Designing a minibinder against a Bacteroidota response regulator

Our target was a response regulator transcription factor from Bacteroidota.

Target sequence: MKKSICIVEDDAGIRDIIGYILEDDSYNVQLCSSAKEFNAIISVSVPDVVVFDIMLPDGNGIELCKEMKDRGNTSSVPVLLMSAHSRPDEAMESGCADAFISKPFDIDYFKDKVTSYLAG

Starting binder sequence: PSRERAEEFVAIMYNYFSKQYPNLNEEDFMEIMEKLVDRGASATQLYKGLQLLVEYVEAGKKKLSEEEIDEIVRRA

Predicted structure:
């Protein structure tokens, strides 16, 4: 498996939709339901791109993004933030995320945006 | 995509979006999805059909006419 996408989203419906949209043999998709689950995965592998829902049951996607950017082995990993209640000025002022996606999202935009980070 | 997999995706979409949009009319949703599935629609086309329906719901529509349903099916 050459490239990987990690998605952290607590809503099972949204996770299922994203898994269906991103289904492709050319990359792997890891779907996480919580900050705890993400932290377990990141401890053993570094994804090529990460998407965090801002609101997680056991954490905050902005804080996870900051933690990744503070670590040398993950600081260059592109991060996208998702939210049902768009607060892009707070995410952008943090200087953390590379892109912001509002829910519900445009399928074509979501897939194109996320996979664009795999080229690099 | 098999018809079974498309119908599974339709169920997933309804379960999520009916919670997000309480005024989402189930009969309208199912009619749109059935027409799209019958034509072999891809996941992208099924989701686009849902997005177009949601636009009507956000505009205050509680039930669509057959013309509106047919328009969504054409645009998806």
């Amino acid at each position: 498996m050459k490239k990987s996408i990690c998605i952290v989203e607590d809503d099972a419906g949204i996770r299922d939709i994203i898994g269906y949209i991103l289904e492709d043999d050319s990359y792997n998709v890891q779907l996480c339901s919580s900050a705890k689950e993400f932290n377990a995965i990141i401890s053993v592998s570094v994804p090529d791109v990460v998407v965090f829902d801002i609101m997680l049951p056991d954490g905050n996607g902005i804080e996870l993004c900051k933690e990744m950017k503070d670590r040398g082995n993950t600081s260059s990993v592109p991060v996208l933030l998702m939210s049902a209640h768009s607060r892009p000025d707070e995410a952008m002022e943090s200087g953390c995320a590379d892109a912001f996606i509002s829910k519900p999202f445009d399928i074509d935009y979501f897939k194109d945006k996320v996979t664009s980070y795999l080229a690099g | 995509p098999s018809r079974e997999r498309a119908e599974e995706f339709v169920a997933i979409m309804y379960n999520y979006f009916s919670k997000q949009y309480p005024n989402l009319n189930e009969e309208d949703f199912m009619e749109i999805m059935e027409k799209l599935v019958d034509r072999g629609a891809s996941a992208t086309q099924l989701y686009k059909g849902l997005q177009l329906l949601v636009e009507y719901v956000e505009a205050g529509k509680k039930k669509l006419s057959e013309e509106e349903i047919d328009e969504i099916v054409r645009r998806a």

Every structure and binding effect here was computed, and none was measured.

We began with p.Gln51Lys, in the binder's third helix. Under this replacement, predicted binding was essentially unaffected. Neither the neutral amide nor the positive lysine gave a complex that could be modelled with confidence, so the starting design remained our reference, the design to beat.

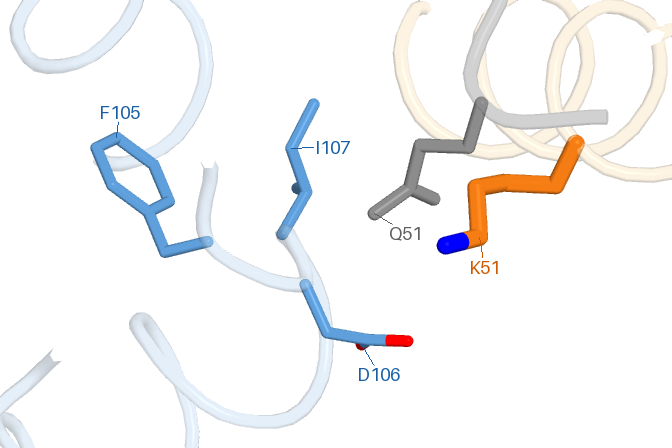
The p.Gln51Lys replacement near target Phe105, Asp106 and Ile107, with the old side chain gray, the new one orange and target residues blue. These views use one predicted model apiece and draw its polar contacts as dashes; the text follows the consensus of the predictions, so the two can differ.

For p.Val54Ile, further along that helix, the predicted outcome was a wash. The slightly larger hydrophobic side chain left the binder's placement just as uncertain, and the reference stood.

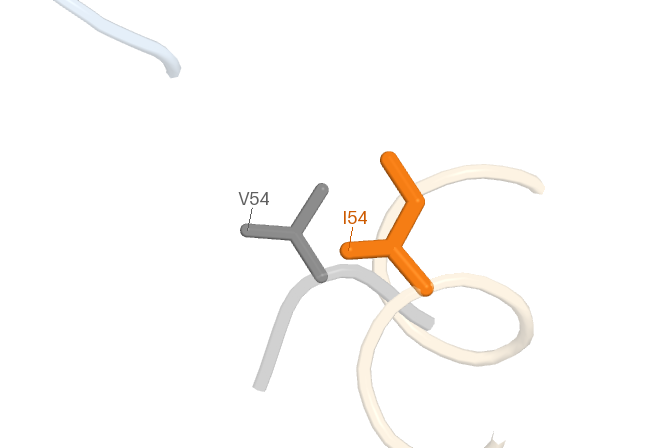
The p.Val54Ile replacement, with no target residue close enough to draw.

Adding p.Lys62Val was expected to make little difference to binding. Exchanging a charged loop residue for a small hydrophobic one still yielded no reliable complex, so lysine stayed.

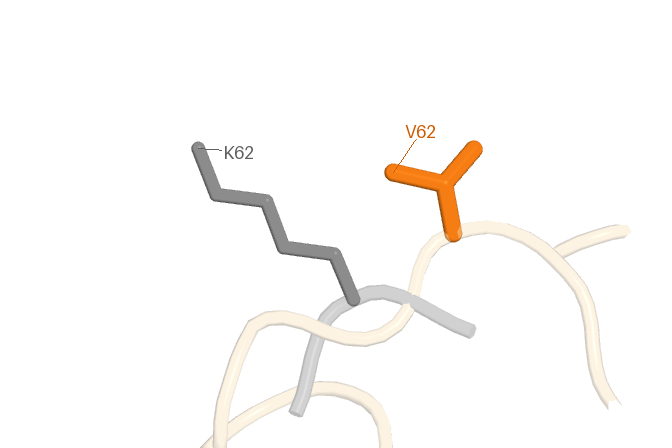
The p.Lys62Val replacement, with no target residue nearby.

Under p.Gln45Arg, back in the third helix, modelled binding was about the same. With or without the extra positive charge, the binder found no convincing position, and the reference was unchanged.

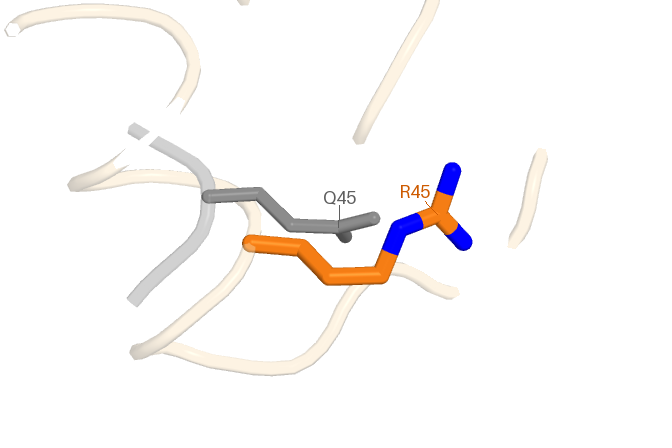
The p.Gln45Arg replacement, with no target residue in range.

Next came p.Val37Ile, in the second helix, and the predicted outcome was a large gain. We now had a credible complex, although Ile37 itself made no consistent contact with the target. Its extra carbon may have improved the binder's internal packing, but the contacts did not explain the result. This design became the reference.

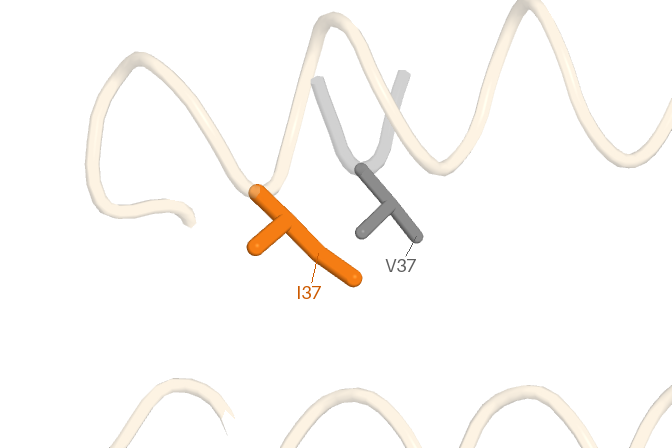
The p.Val37Ile replacement, with no target residue close enough to show.

Adding p.Glu66Asp, in the fourth helix, was expected to make binding far weaker. Glu66 had no regular partner on the target, and aspartate kept its charge, yet the complex became uncertain again. Aspartate suits helices less well, which might have mattered, though the contacts offered no answer. We kept glutamate.

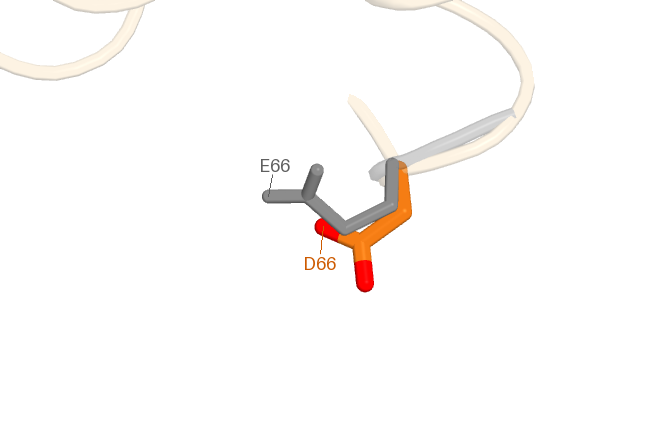
The p.Glu66Asp variant laid onto the earlier design's pose, with no target residue nearby.

Under p.Lys48Asn, predicted binding was much worse. From the binder's third helix, Lys48 had rested against target Ile107 and formed a salt bridge with target Asp108. Lysine suits such neighbors, having a hydrocarbon stem and a positive tip. Short, neutral asparagine offers neither, which probably explains why the binder could no longer be placed reliably. Lysine stayed.

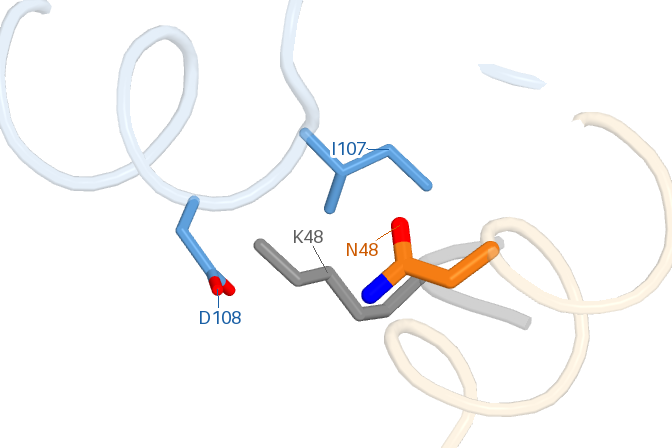
The p.Lys48Asn replacement beside target Ile107 and Asp108.

For p.Ala11Asn, in the first helix, the computed outcome against the reference was a gain. Neither alanine nor the more polar asparagine consistently touched the target, so the contacts left the reason open. Asn11 joined Ile37 in the new reference.

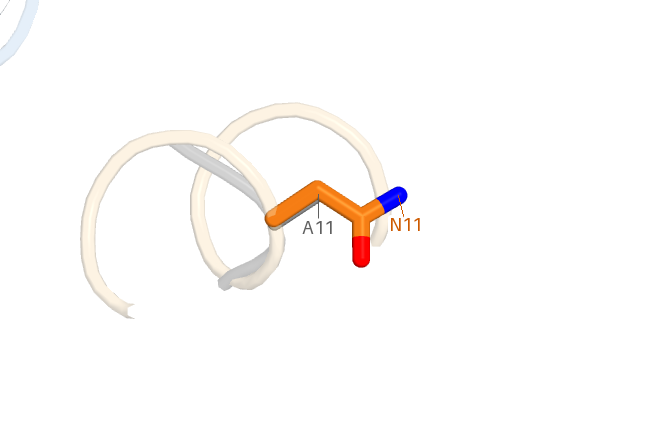
The p.Ala11Asn replacement, with no target residue in range.

Adding p.Gln51Val was predicted to weaken binding greatly. In the reference, binder Gln51 lay against target Asp106 and hydrogen-bonded both to it and to the backbone of target Ile107. Valine, short and nonpolar, maintained no contact, and binder Tyr47 also lost its hydrogen bond to the backbone of target Phe105. This target loop seemed to need a polar partner with some reach. Our earlier lysine design, lacking a dependable complex, said little about that. Glutamine stayed.

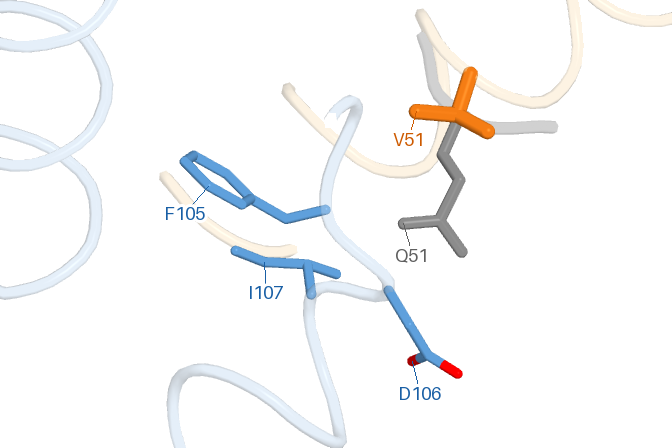
The p.Gln51Val replacement beside target Phe105, Asp106 and Ile107.

Under p.Tyr47Val, also in the third helix, modelled binding was far worse. Binder Tyr47 had nestled against target Ile17, Ile21, Phe105 and Ile107, besides hydrogen-bonding to the Phe105 backbone. With valine, no trustworthy complex emerged. It was presumably too small to cover this hydrophobic patch, and it had no hydroxyl to offer. The reference stood.

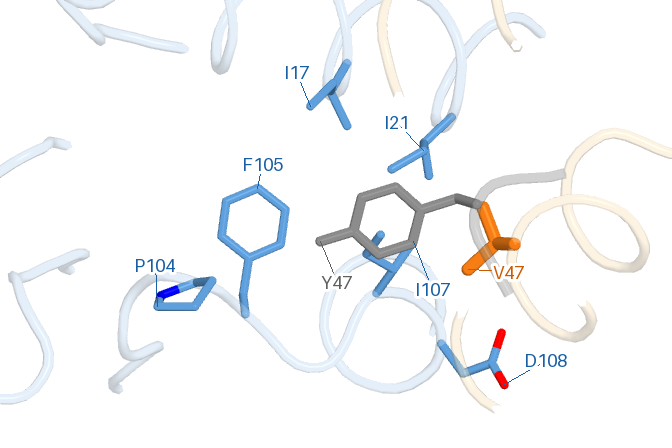
The p.Tyr47Val replacement among target Ile17, Ile21, Pro104, Phe105, Ile107 and Asp108.

For p.Tyr21Leu, in a binder loop, the predicted outcome was a large loss. Tyr21 had only grazed target Pro104, and leucine made no lasting contact. Further away, binder Thr44 stopped packing against target Lys111, and binder Gln51 lost its hydrogen bond to target Asp106. The aromatic ring may therefore have helped seat the whole binder. We kept it.

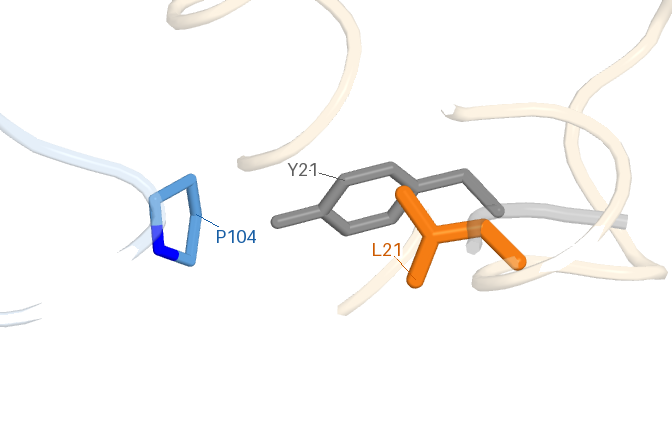
The p.Tyr21Leu replacement near target Pro104.

Adding p.Tyr47Phe was expected to make binding weaker. Phenylalanine, which lacks only tyrosine's hydroxyl, still met target Ile17 and Ile107, but lost the packing against target Ile21 and Phe105 and the backbone hydrogen bond. Binder Thr44 let go of target Lys111, and binder Lys48 no longer lay against target Ile107. There were new contacts, with binder Phe9 reaching target Ile21 and binder Gln51 hydrogen-bonding to the target's Phe105 backbone, but evidently they did not compensate. The loss was milder than with valine, suggesting that ring and hydroxyl both contributed. Tyrosine stayed.

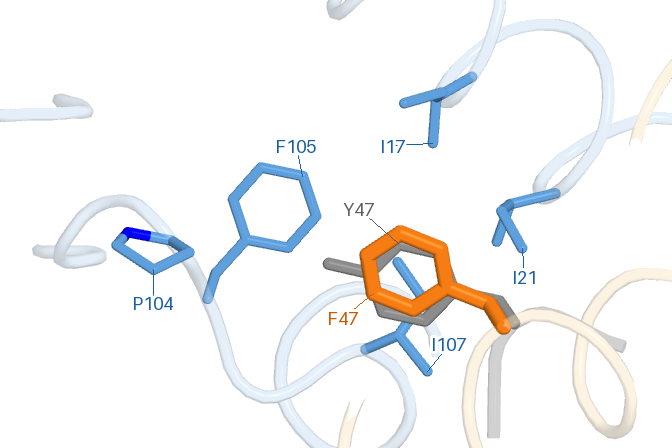
The p.Tyr47Phe replacement among target Ile17, Ile21, Pro104, Phe105 and Ile107.

Under p.Glu8Ile, in the first helix, predicted binding was much worse. Binder Glu8 had hydrogen-bonded to target Tyr20, a natural pairing of carboxylate and hydroxyl. An isoleucine side chain cannot accept that bond, which may be why the binder's position became doubtful. The reference was unchanged.

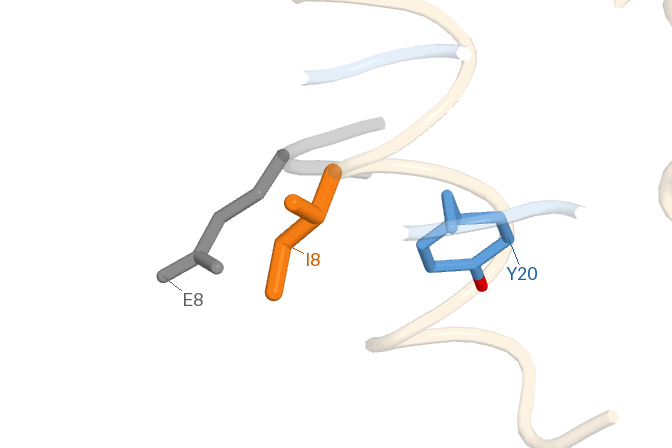
The p.Glu8Ile replacement beside target Tyr20.

For p.Gln20Ile, at the end of the binder's first helix, the computed outcome was a large gain. Glutamine had made no persistent contact, whereas isoleucine brushed target Pro104, and binder Ile12 now packed against target Ile17. So light a touch seemed too little to explain the gain alone. Perhaps the nonpolar side chain helped the helix settle onto the target's hydrophobic surface. This design became the reference, carrying Asn11, Ile20 and Ile37.

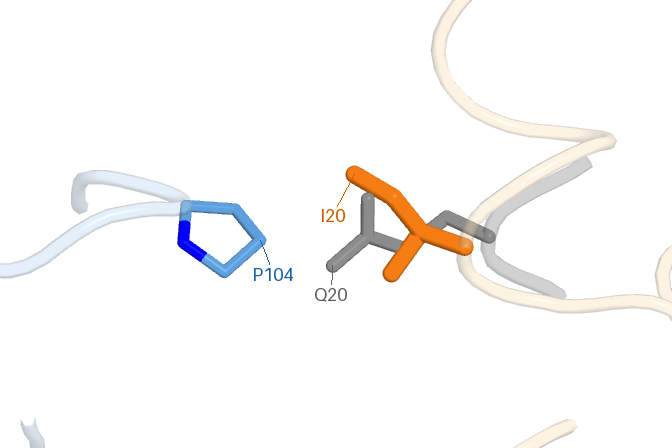
The p.Gln20Ile replacement near target Pro104.

Adding p.Glu55Arg, in the third helix, was predicted to leave binding much as it was. The charge was reversed, but neither side chain engaged the target consistently, which fitted the lack of effect. Glutamate stayed.

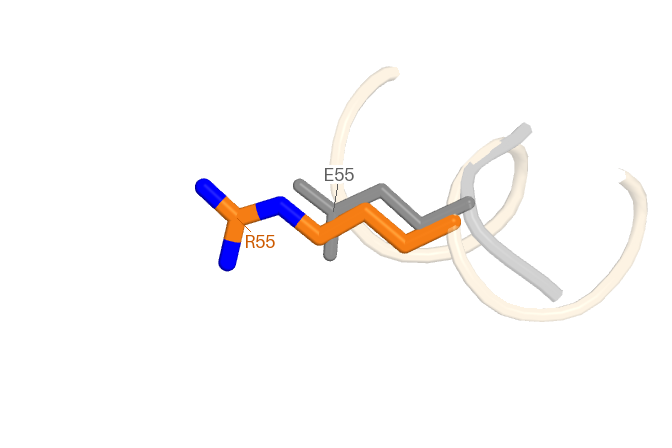
The p.Glu55Arg replacement, with no target residue close enough to draw.

We then returned to p.Gln51Val, now with Ile20 present, and under it modelled binding was again far worse. Valine gave up glutamine's contacts with target Asp106 and the Ile107 backbone. This time binder Thr44 also stopped packing against target Lys111, and binder Tyr47 against target Phe105. The gain in the first helix had apparently not made these polar contacts dispensable, and the reference stood.

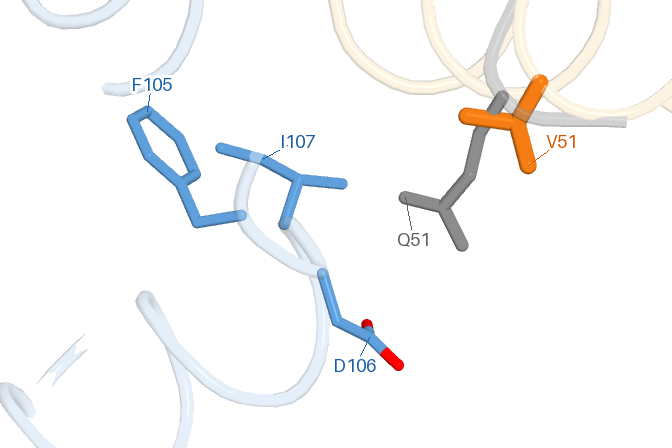
The p.Gln51Val replacement in the Ile20 design, beside target Phe105, Asp106 and Ile107.

For p.Phe9Trp, in the first helix, the predicted outcome was a large loss. Binder Phe9 had sat against target Ile17 and Tyr20, and with tryptophan the complex could not be modelled reliably. Both residues are aromatic, so the likely trouble was fitting a bulkier double ring into that space. Phenylalanine stayed.

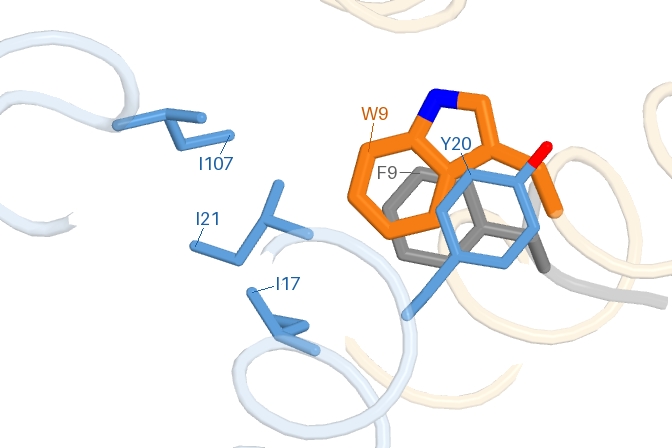
The p.Phe9Trp replacement among target Ile17, Tyr20, Ile21 and Ile107.

The best design overall thus combined p.Val37Ile, p.Ala11Asn and p.Gln20Ile. Its interface was modelled with confidence, and it was predicted to bind far better than the starting design.

Final binder sequence: PSRERAEEFVNIMYNYFSKIYPNLNEEDFMEIMEKLIDRGASATQLYKGLQLLVEYVEAGKKKLSEEEIDEIVRRA

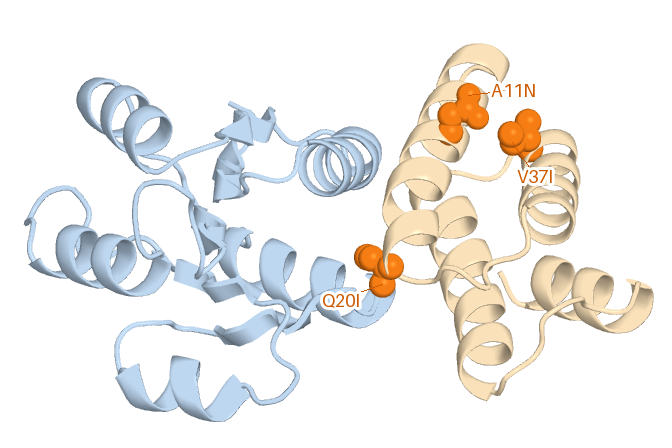
The whole final complex, with the target pale blue, the binder pale orange and the side chains that differ from the start as orange spheres.

So what did this target want? The predictions favored hydrophobic cover for the target surface around Ile17, supplied by binder Phe9, Ile12, Met13, Tyr16 and Phe17 from the first helix and Tyr47 from the third. Position 47 did best with tyrosine, offering both a ring and a hydrogen bond to the target's Phe105 backbone, while position 9 preferred phenylalanine to tryptophan.

Around that center, the predictions favored matched polar partners: binder Glu8 for target Tyr20, the long, positive Lys48 for target Ile107 and Asp108, and the amide of Gln51 for target Asp106 and the Ile107 backbone. Binder Arg5 also formed a salt bridge with target Glu23, Thr44 hydrogen-bonded to target Lys111, and Ala43 lay against target Tyr20, although those binder positions were never varied.

The changes to avoid, by these predictions, were making binder positions 8 or 51 hydrophobic, giving up the length and charge at 48, trimming Tyr47 and enlarging Phe9. The predictions also favored keeping binder Tyr21 and Glu66, and adopting isoleucine at 20 and 37 and asparagine at 11. Those residues touched the target lightly or had no consistent contact, so positions beyond the main interface deserved attention too.